# Fitting a nanobody to a charged site on a peptidase M15C domain

This site posed a problem of mixed chemistry. Lysines, arginines and acidic side chains needed polar partners, while the nonpolar groups scattered among them offered surfaces for close packing. The target was a peptidase M15C domain-containing protein from Flavobacteriales, and the binder was a 117-residue nanobody.

Target sequence: MTTLSSEGYTANKSWQAYEDISTGSESTDKKIATLHPSIQNQMKSFILKAKYRYGIDLRVTDGFRSVEEQDKLYAKGRTAPGNIVTKARGGYSNHNFGLAVDVVPFENGKLNWETKKWDIIGRIGESRGLEWGGRWKFLDRPHFQNLFGKTLKELRALPKDANGLPIIK

Starting nanobody: QVQLQESGGGLVQAGGSLRLSCKASGISFSLYLTTWYRQAPGKERELVALISRGGATETVDSVKGRFTISRDNVQNTVYLEMNNLKPEDTAVYYCNALLVPTRDDYWGQGTQVTVSS

Co-folded model of the target and the binder:
């Protein structure tokens, strides 16, 4: 159990109360399990607060993305057909470190990317210590992350564990 | 040019089975969130099942245990295996492929499933 209330809860390393708790969605649980171990329980706390305090059923649609997968996305509209979908090569997305998720609410029988609740969702994520992409100049409302105060350059320079994730102390 | 082609629909007796296929050209399902939706007459389109780019699956409660979504990356095809069909499963079934980072998506034209009692 953490020592902090849900409103004042910081992104410390031990959101342990959530360790074995399901979000109620098998696919979301699987996506969270692909994340860097340091943020898995933090992400559960975000999803569960949205669900049980606000009635917002968030689903994680993307979590960890491998360097290879990122390079395939980068190739679209360049060496592969389609439109350009990202500026980031493999290793240059925070998803490649397992430190970011994309979420979407499930509303009225569907995934609703055009929800009017993004501002509330964003504030819920921030209340669990996450950085929200909806505050960015180049806004990305589904995106939430915790980089532990590190830049992309710093994350890229860290030694990696057996799963290719940066070792963060 | 991206195309999604559904097949496998038809008329079936209650308790029967069907397998829907969604074959893609112009994209690789391995990069996409793929979803089966259905729309019954007079109702809004509703999600039935999804499979993420990493292979994580979800089915809605009303079809849990009866429907299974799967993907064959070699054939670039997503399937919906439907067992123990009920008349309330009657609908047009649509395949949707969505690229999560941009939310760009593609839809098939749909395939009719009719379950007679």

Every structure and binding outcome here was computed, and nothing was measured. Residues are numbered sequentially along each chain, without an antibody numbering scheme. Mutations always refer to the binder, and each trial was compared with the current lead, initially the starting nanobody.

## 1. p.Arg53Leu

p.Arg53Leu was predicted to be strongly detrimental to binding. In CDR2, Arg53 had formed salt bridges with target Asp62 and Glu69, hydrogen-bonded to the Phe64 backbone and packed against Arg65 despite their like charges. Leucine only grazed target Lys31 and Thr61. Losing that polar network probably explained the drop.

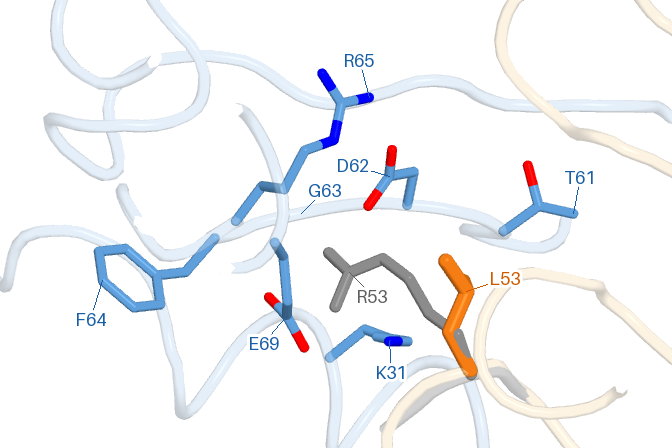
The p.Arg53Leu site near target Asp62, Phe64, Arg65 and Glu69, with the old side chain gray, the new one orange and target residues blue. Each close-up shows one of several predicted models, with close polar atoms joined by dashes; the text goes by what most predictions agree on, which may be fewer bonds.

## 2. p.Ser52Thr

p.Ser52Thr was likely an improvement. Serine at this CDR2 position had hydrogen-bonded to target Lys31. Threonine kept that bond and also packed against the lysine, suggesting that its extra methyl group added contact at no polar cost. This variant became the current lead.

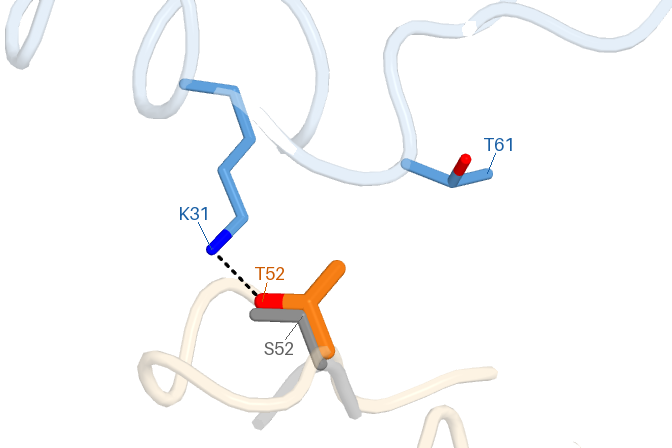
The p.Ser52Thr site with target Lys31 and Thr61.

## 3. p.Arg53Tyr

What p.Arg53Tyr did to predicted binding was reduce it sharply. The variant yielded no reliable model of the complex. Tyrosine can donate a hydrogen bond, but like leucine it lacks the positive charge that had paired with target Asp62 and Glu69, a plausible cause of both losses.

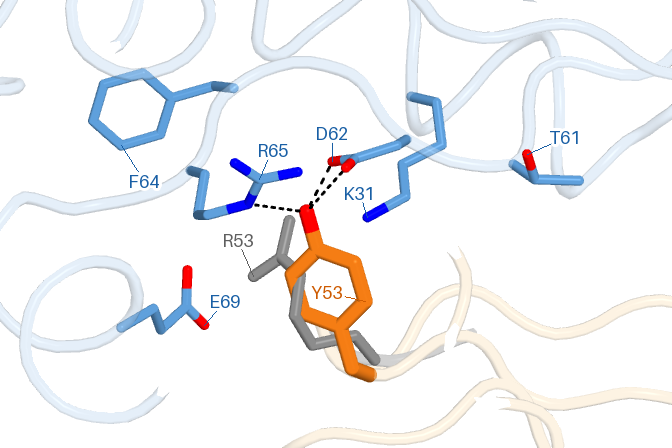
The p.Arg53Tyr site with target Asp62, Phe64, Arg65 and Glu69.

## 4. p.Glu58Thr + p.Arg103Trp

With p.Glu58Thr + p.Arg103Trp introduced, the prediction was much looser binding. Glu58 in CDR2 had hydrogen-bonded to target Ser25 and the backbone of Glu26 and Ser27. Arg103 in CDR3 had rested on target Trp113 and Pro142 and formed a salt bridge with Asp140. The variant could not be placed with confidence, and either mutation might have been responsible.

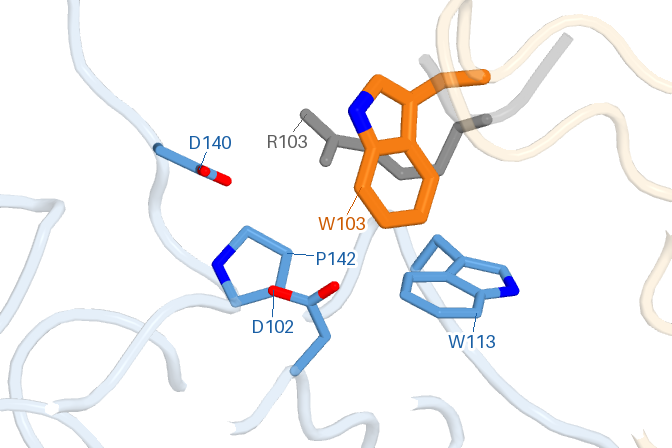
The p.Arg103Trp site with target Trp113, Asp140 and Pro142, the variant laid onto the earlier pose.

## 5. p.Leu50Tyr

p.Leu50Tyr was expected to raise affinity for the target. Leu50 in CDR2 had scarcely reached target Ser27 and Leu111. Tyrosine packed against Leu111 and hydrogen-bonded to Ser27 and Arg59, while binder Glu58 gained further contact with Ser27. A ring tipped with a hydroxyl seemed to suit this partly nonpolar, partly polar gap. The mutation joined Thr52 in the current lead.

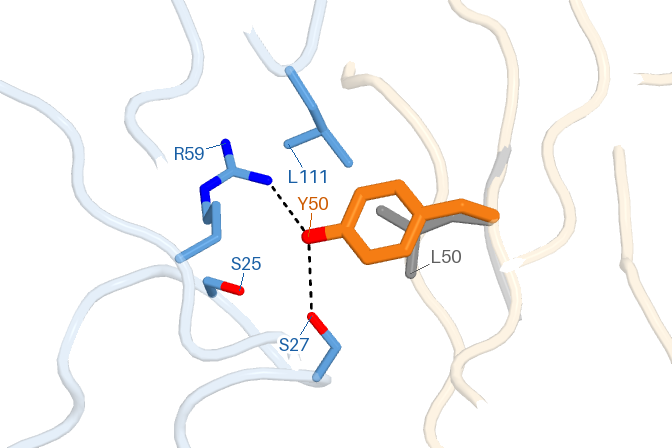
The p.Leu50Tyr site with target Ser27, Arg59 and Leu111.

## 6. p.Tyr50Val + p.Leu99Gly

p.Tyr50Val + p.Leu99Gly was likely very detrimental to binding, and no dependable pose emerged. Valine lacked the reach and hydroxyl with which Tyr50 had engaged target Ser27 and Arg59. Glycine removed the CDR3 side chain that had lain against target Lys76 and Val85. Their separate costs remained unknown.

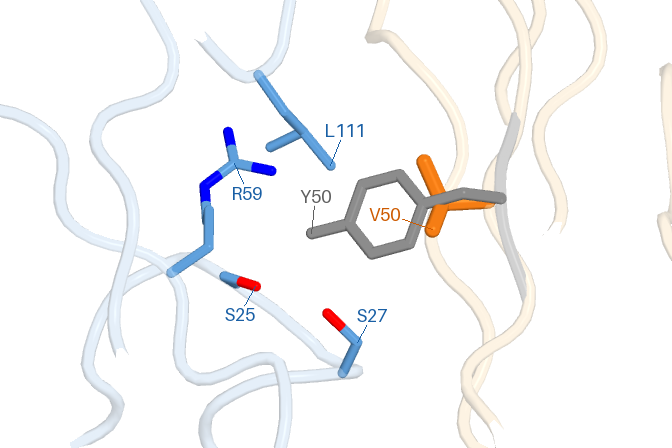
The p.Tyr50Val site with target Ser27, Arg59 and Leu111, the variant laid onto the earlier pose.

## 7. p.Glu58Asp + p.Leu98Val

p.Glu58Asp + p.Leu98Val was likely a wash. Aspartate kept the hydrogen bonds to target Ser25, Glu26 and Ser27, lost packing on Ser25 and gained a salt bridge with Arg59. In CDR3, valine only brushed target Trp113, where leucine had packed. A shorter acid appeared workable at position 58, although opposing effects could have cancelled. Neither mutation was kept from this trial.

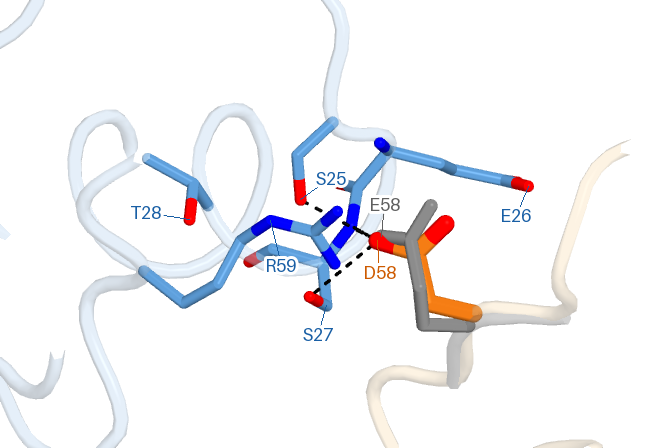
The p.Glu58Asp site with target Ser25, Glu26, Ser27 and Arg59.

## 8. p.Leu33Thr

The predicted effect of p.Leu33Thr was a large reduction in binding. Leu33 in CDR1 had made only glancing contact with target Thr61, Leu111 and Trp113, yet the threonine variant had no trustworthy pose. Such light contacts did not explain the loss, and the leucine may have helped support the binder's own loops.

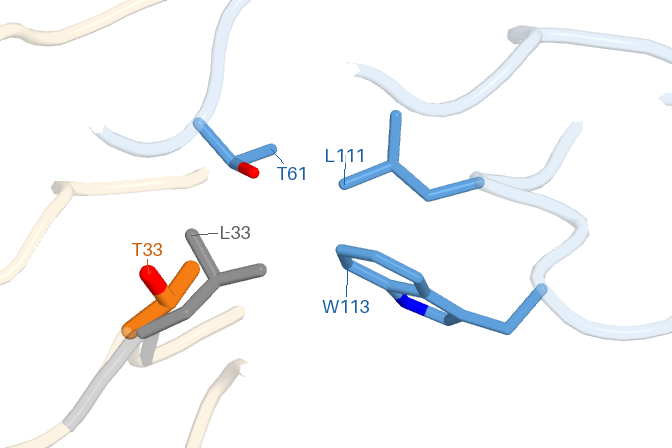
The p.Leu33Thr site with target Thr61, Leu111 and Trp113, the variant laid onto the earlier pose.

## 9. p.Leu99Trp + p.Arg103Lys

Introducing p.Leu99Trp + p.Arg103Lys gave much looser predicted binding, with no credible placement on the target. Tryptophan may have been too bulky for Leu99's place against target Lys76 and Val85. Lysine kept the charge of Arg103 but lacked its flat guanidinium group, which may have mattered beside target Trp113 and Pro142. Neither explanation was tested alone.

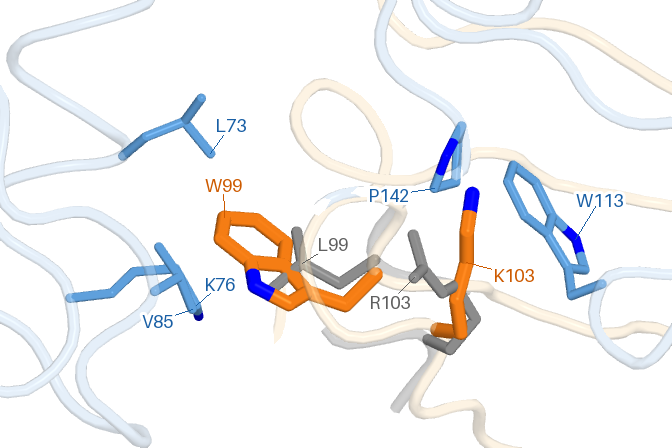
The p.Leu99Trp + p.Arg103Lys sites with target Lys76, Val85, Trp113 and Pro142, the variant laid onto the earlier pose.

## 10. p.Tyr50Met

p.Tyr50Met was expected to lower affinity. Methionine packed against target Arg59 but gave up tyrosine's hydrogen bonds to Ser27 and Arg59 and its contact with Leu111. New salt bridges, from binder Glu44 to target Lys110 and binder Glu58 to target Arg59, did not compensate. Nonpolar length alone seemed a poor substitute for the ring and hydroxyl.

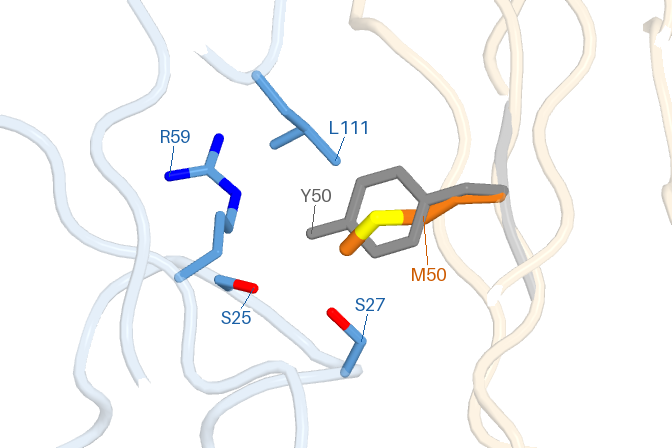
The p.Tyr50Met site with target Ser27, Arg59 and Leu111.

## 11. p.Leu33Ile

p.Leu33Ile was predicted to be highly detrimental to binding. Isoleucine packed against target Thr61, which leucine had only skimmed along with Leu111 and Trp113, so the contacts offered little explanation. Both isoleucine and threonine branch at the beta carbon, and that shape may have fitted poorly here regardless of polarity.

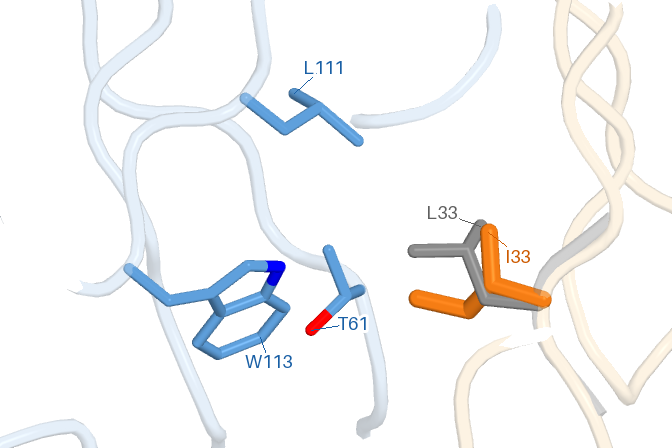
The p.Leu33Ile site with target Thr61, Leu111 and Trp113.

## 12. p.Tyr32Lys + p.Leu98Tyr

p.Tyr32Lys + p.Leu98Tyr was likely a major setback, and the binding mode became uncertain. Tyr32 in CDR1 had hydrogen-bonded to target Lys76, which a lysine might instead repel. Tyrosine at position 98 put a larger group where leucine had met target Trp113. Either could have contributed.

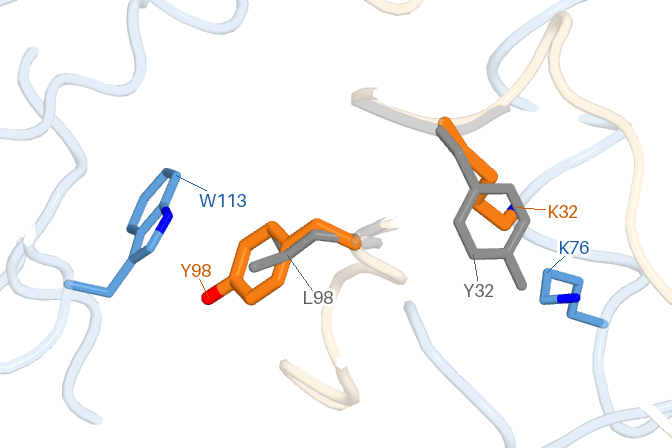
The p.Tyr32Lys + p.Leu98Tyr sites with target Lys76 and Trp113, the variant laid onto the earlier pose.

## 13. p.Leu98Val + p.Asp105Asn

What p.Leu98Val + p.Asp105Asn did to modelled binding was improve it. Valine packed against target Trp113 as leucine had, and CDR3 position 105 made no stable target contact before or after losing its charge. Packing on target Lys110 passed from framework Leu47 to Tyr37. These contacts did not explain the gain, and neither mutation was isolated. Both entered the current lead.

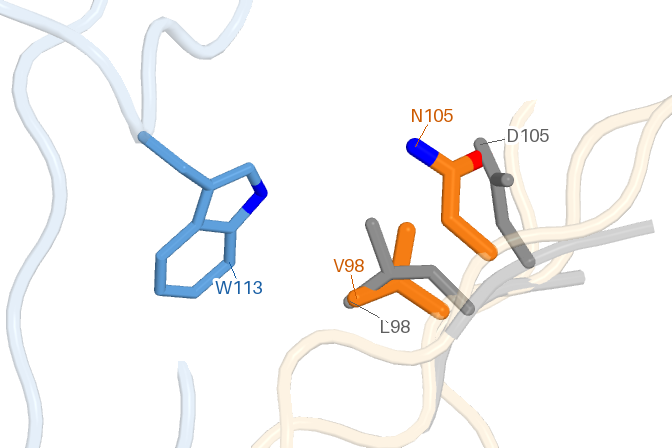
The p.Leu98Val + p.Asp105Asn variant near target Trp113.

## 14. p.Thr102Phe + p.Arg103Phe

With p.Thr102Phe + p.Arg103Phe, far looser binding was expected. Thr102 had packed on target Val85, and Arg103 on Trp113 and Pro142. Phe102 instead met target Glu114, and Phe103 hardly reached Asn83. Binder Val100 also left target Asp102 and Trp113 for Val85, suggesting that the pair of rings had displaced CDR3.

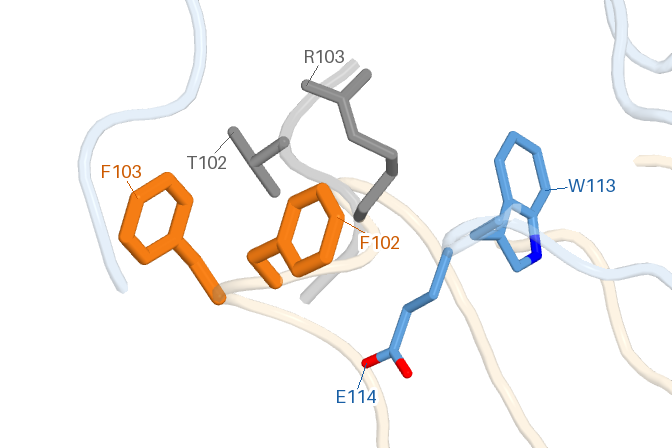
The p.Thr102Phe + p.Arg103Phe sites with target Trp113 and Glu114, the old binder laid onto the new pose.

## 15. p.Arg103His

p.Arg103His was expected to lower affinity. Histidine still packed against target Trp113 and Pro142, so the contacts gave no clear reason. Arginine's length and charge might have helped near target Asp140, although that salt bridge was absent from the current lead's model.

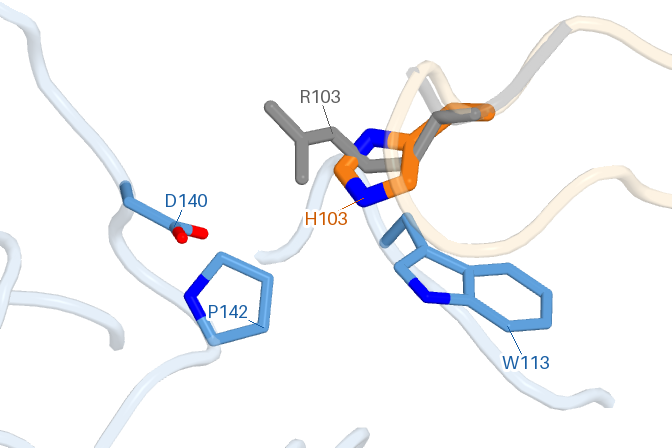
The p.Arg103His site with target Trp113, Asp140 and Pro142.

## 16. p.Val98Tyr

p.Val98Tyr was likely detrimental to binding. Tyrosine preserved the contact with target Trp113, but binder Arg103 lost Trp113 and Pro142, and binder Val100 moved from target Asp102 to Pro142. The larger ring appeared to crowd its CDR3 neighbours, which could also have contributed in trial 12.

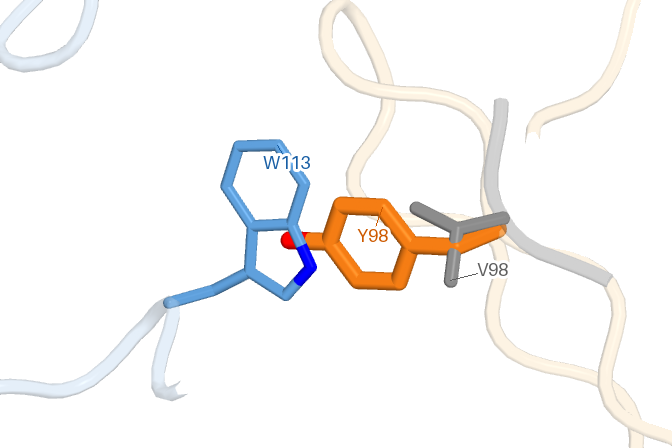
The p.Val98Tyr site with target Trp113.

## 17. p.Val100Asn + p.Arg103Phe

p.Val100Asn + p.Arg103Phe was likely a wash. Asparagine lost valine's packing on target Asp102 and Trp113. Phe103 left Trp113 and Pro142 to pack against target Asn83 and hydrogen-bond to it through its own backbone. Binder Tyr32, Leu33 and Leu99 gained contacts with target Lys76, Leu111 and Leu73, respectively, perhaps offsetting the losses. The current lead was retained.

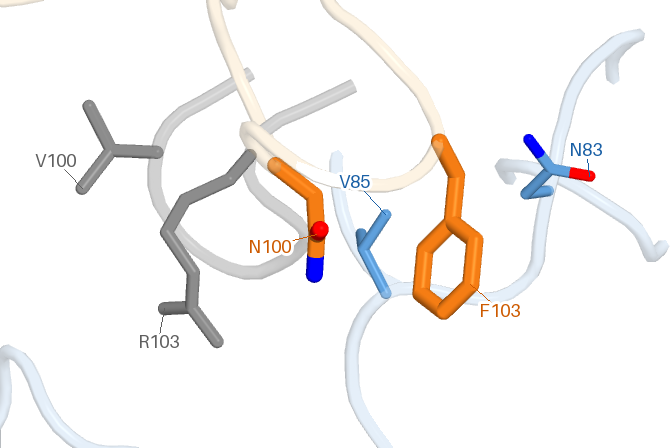
The p.Val100Asn + p.Arg103Phe sites with target Asn83 and Val85, the old binder laid onto the new pose.

## The final design and what the target favored

The best design came from trial 13 and carried p.Leu50Tyr + p.Ser52Thr + p.Leu98Val + p.Asp105Asn. It was predicted to bind far better than the starting nanobody, with a confidently modelled interface.

Final nanobody: QVQLQESGGGLVQAGGSLRLSCKASGISFSLYLTTWYRQAPGKERELVAYITRGGATETVDSVKGRFTISRDNVQNTVYLEMNNLKPEDTAVYYCNAVLVPTRDNYWGQGTQVTVSS

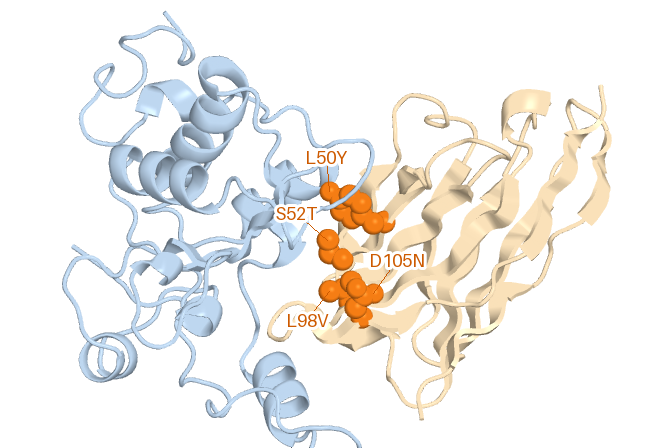
The whole final complex, with the target pale blue, the binder pale orange and side chains that differ from the start as orange spheres.

The predictions favored a precisely polar CDR2. Position 53 called for arginine facing target Asp62 and Glu69, position 52 for threonine against Lys31, and position 50 for tyrosine spanning Ser27, Arg59 and Leu111. At position 58, glutamate, or possibly aspartate, suited the hydrogen-bonding stretch from target Ser25 to Ser27. Framework Tyr37 and Leu47, never varied, covered the target loop from Phe106 to Leu111.

In CDR3, the models favored compact aliphatic packing, with Val98 and Val100 against target Trp113 and Leu99 against Lys76 and Val85, although positions 99 and 100 were changed only in pairs. Arginine was preferred over histidine at position 103, but a rearranged loop with Asn100 and Phe103 did about as well. Asn105 was supported only alongside Val98.

The predictions argued against uncharged replacements for Arg53, removing the ring and hydroxyl of Tyr50, tyrosine at position 98, and beta-branched substitutes for Leu33, which mattered far more than its light contacts suggested.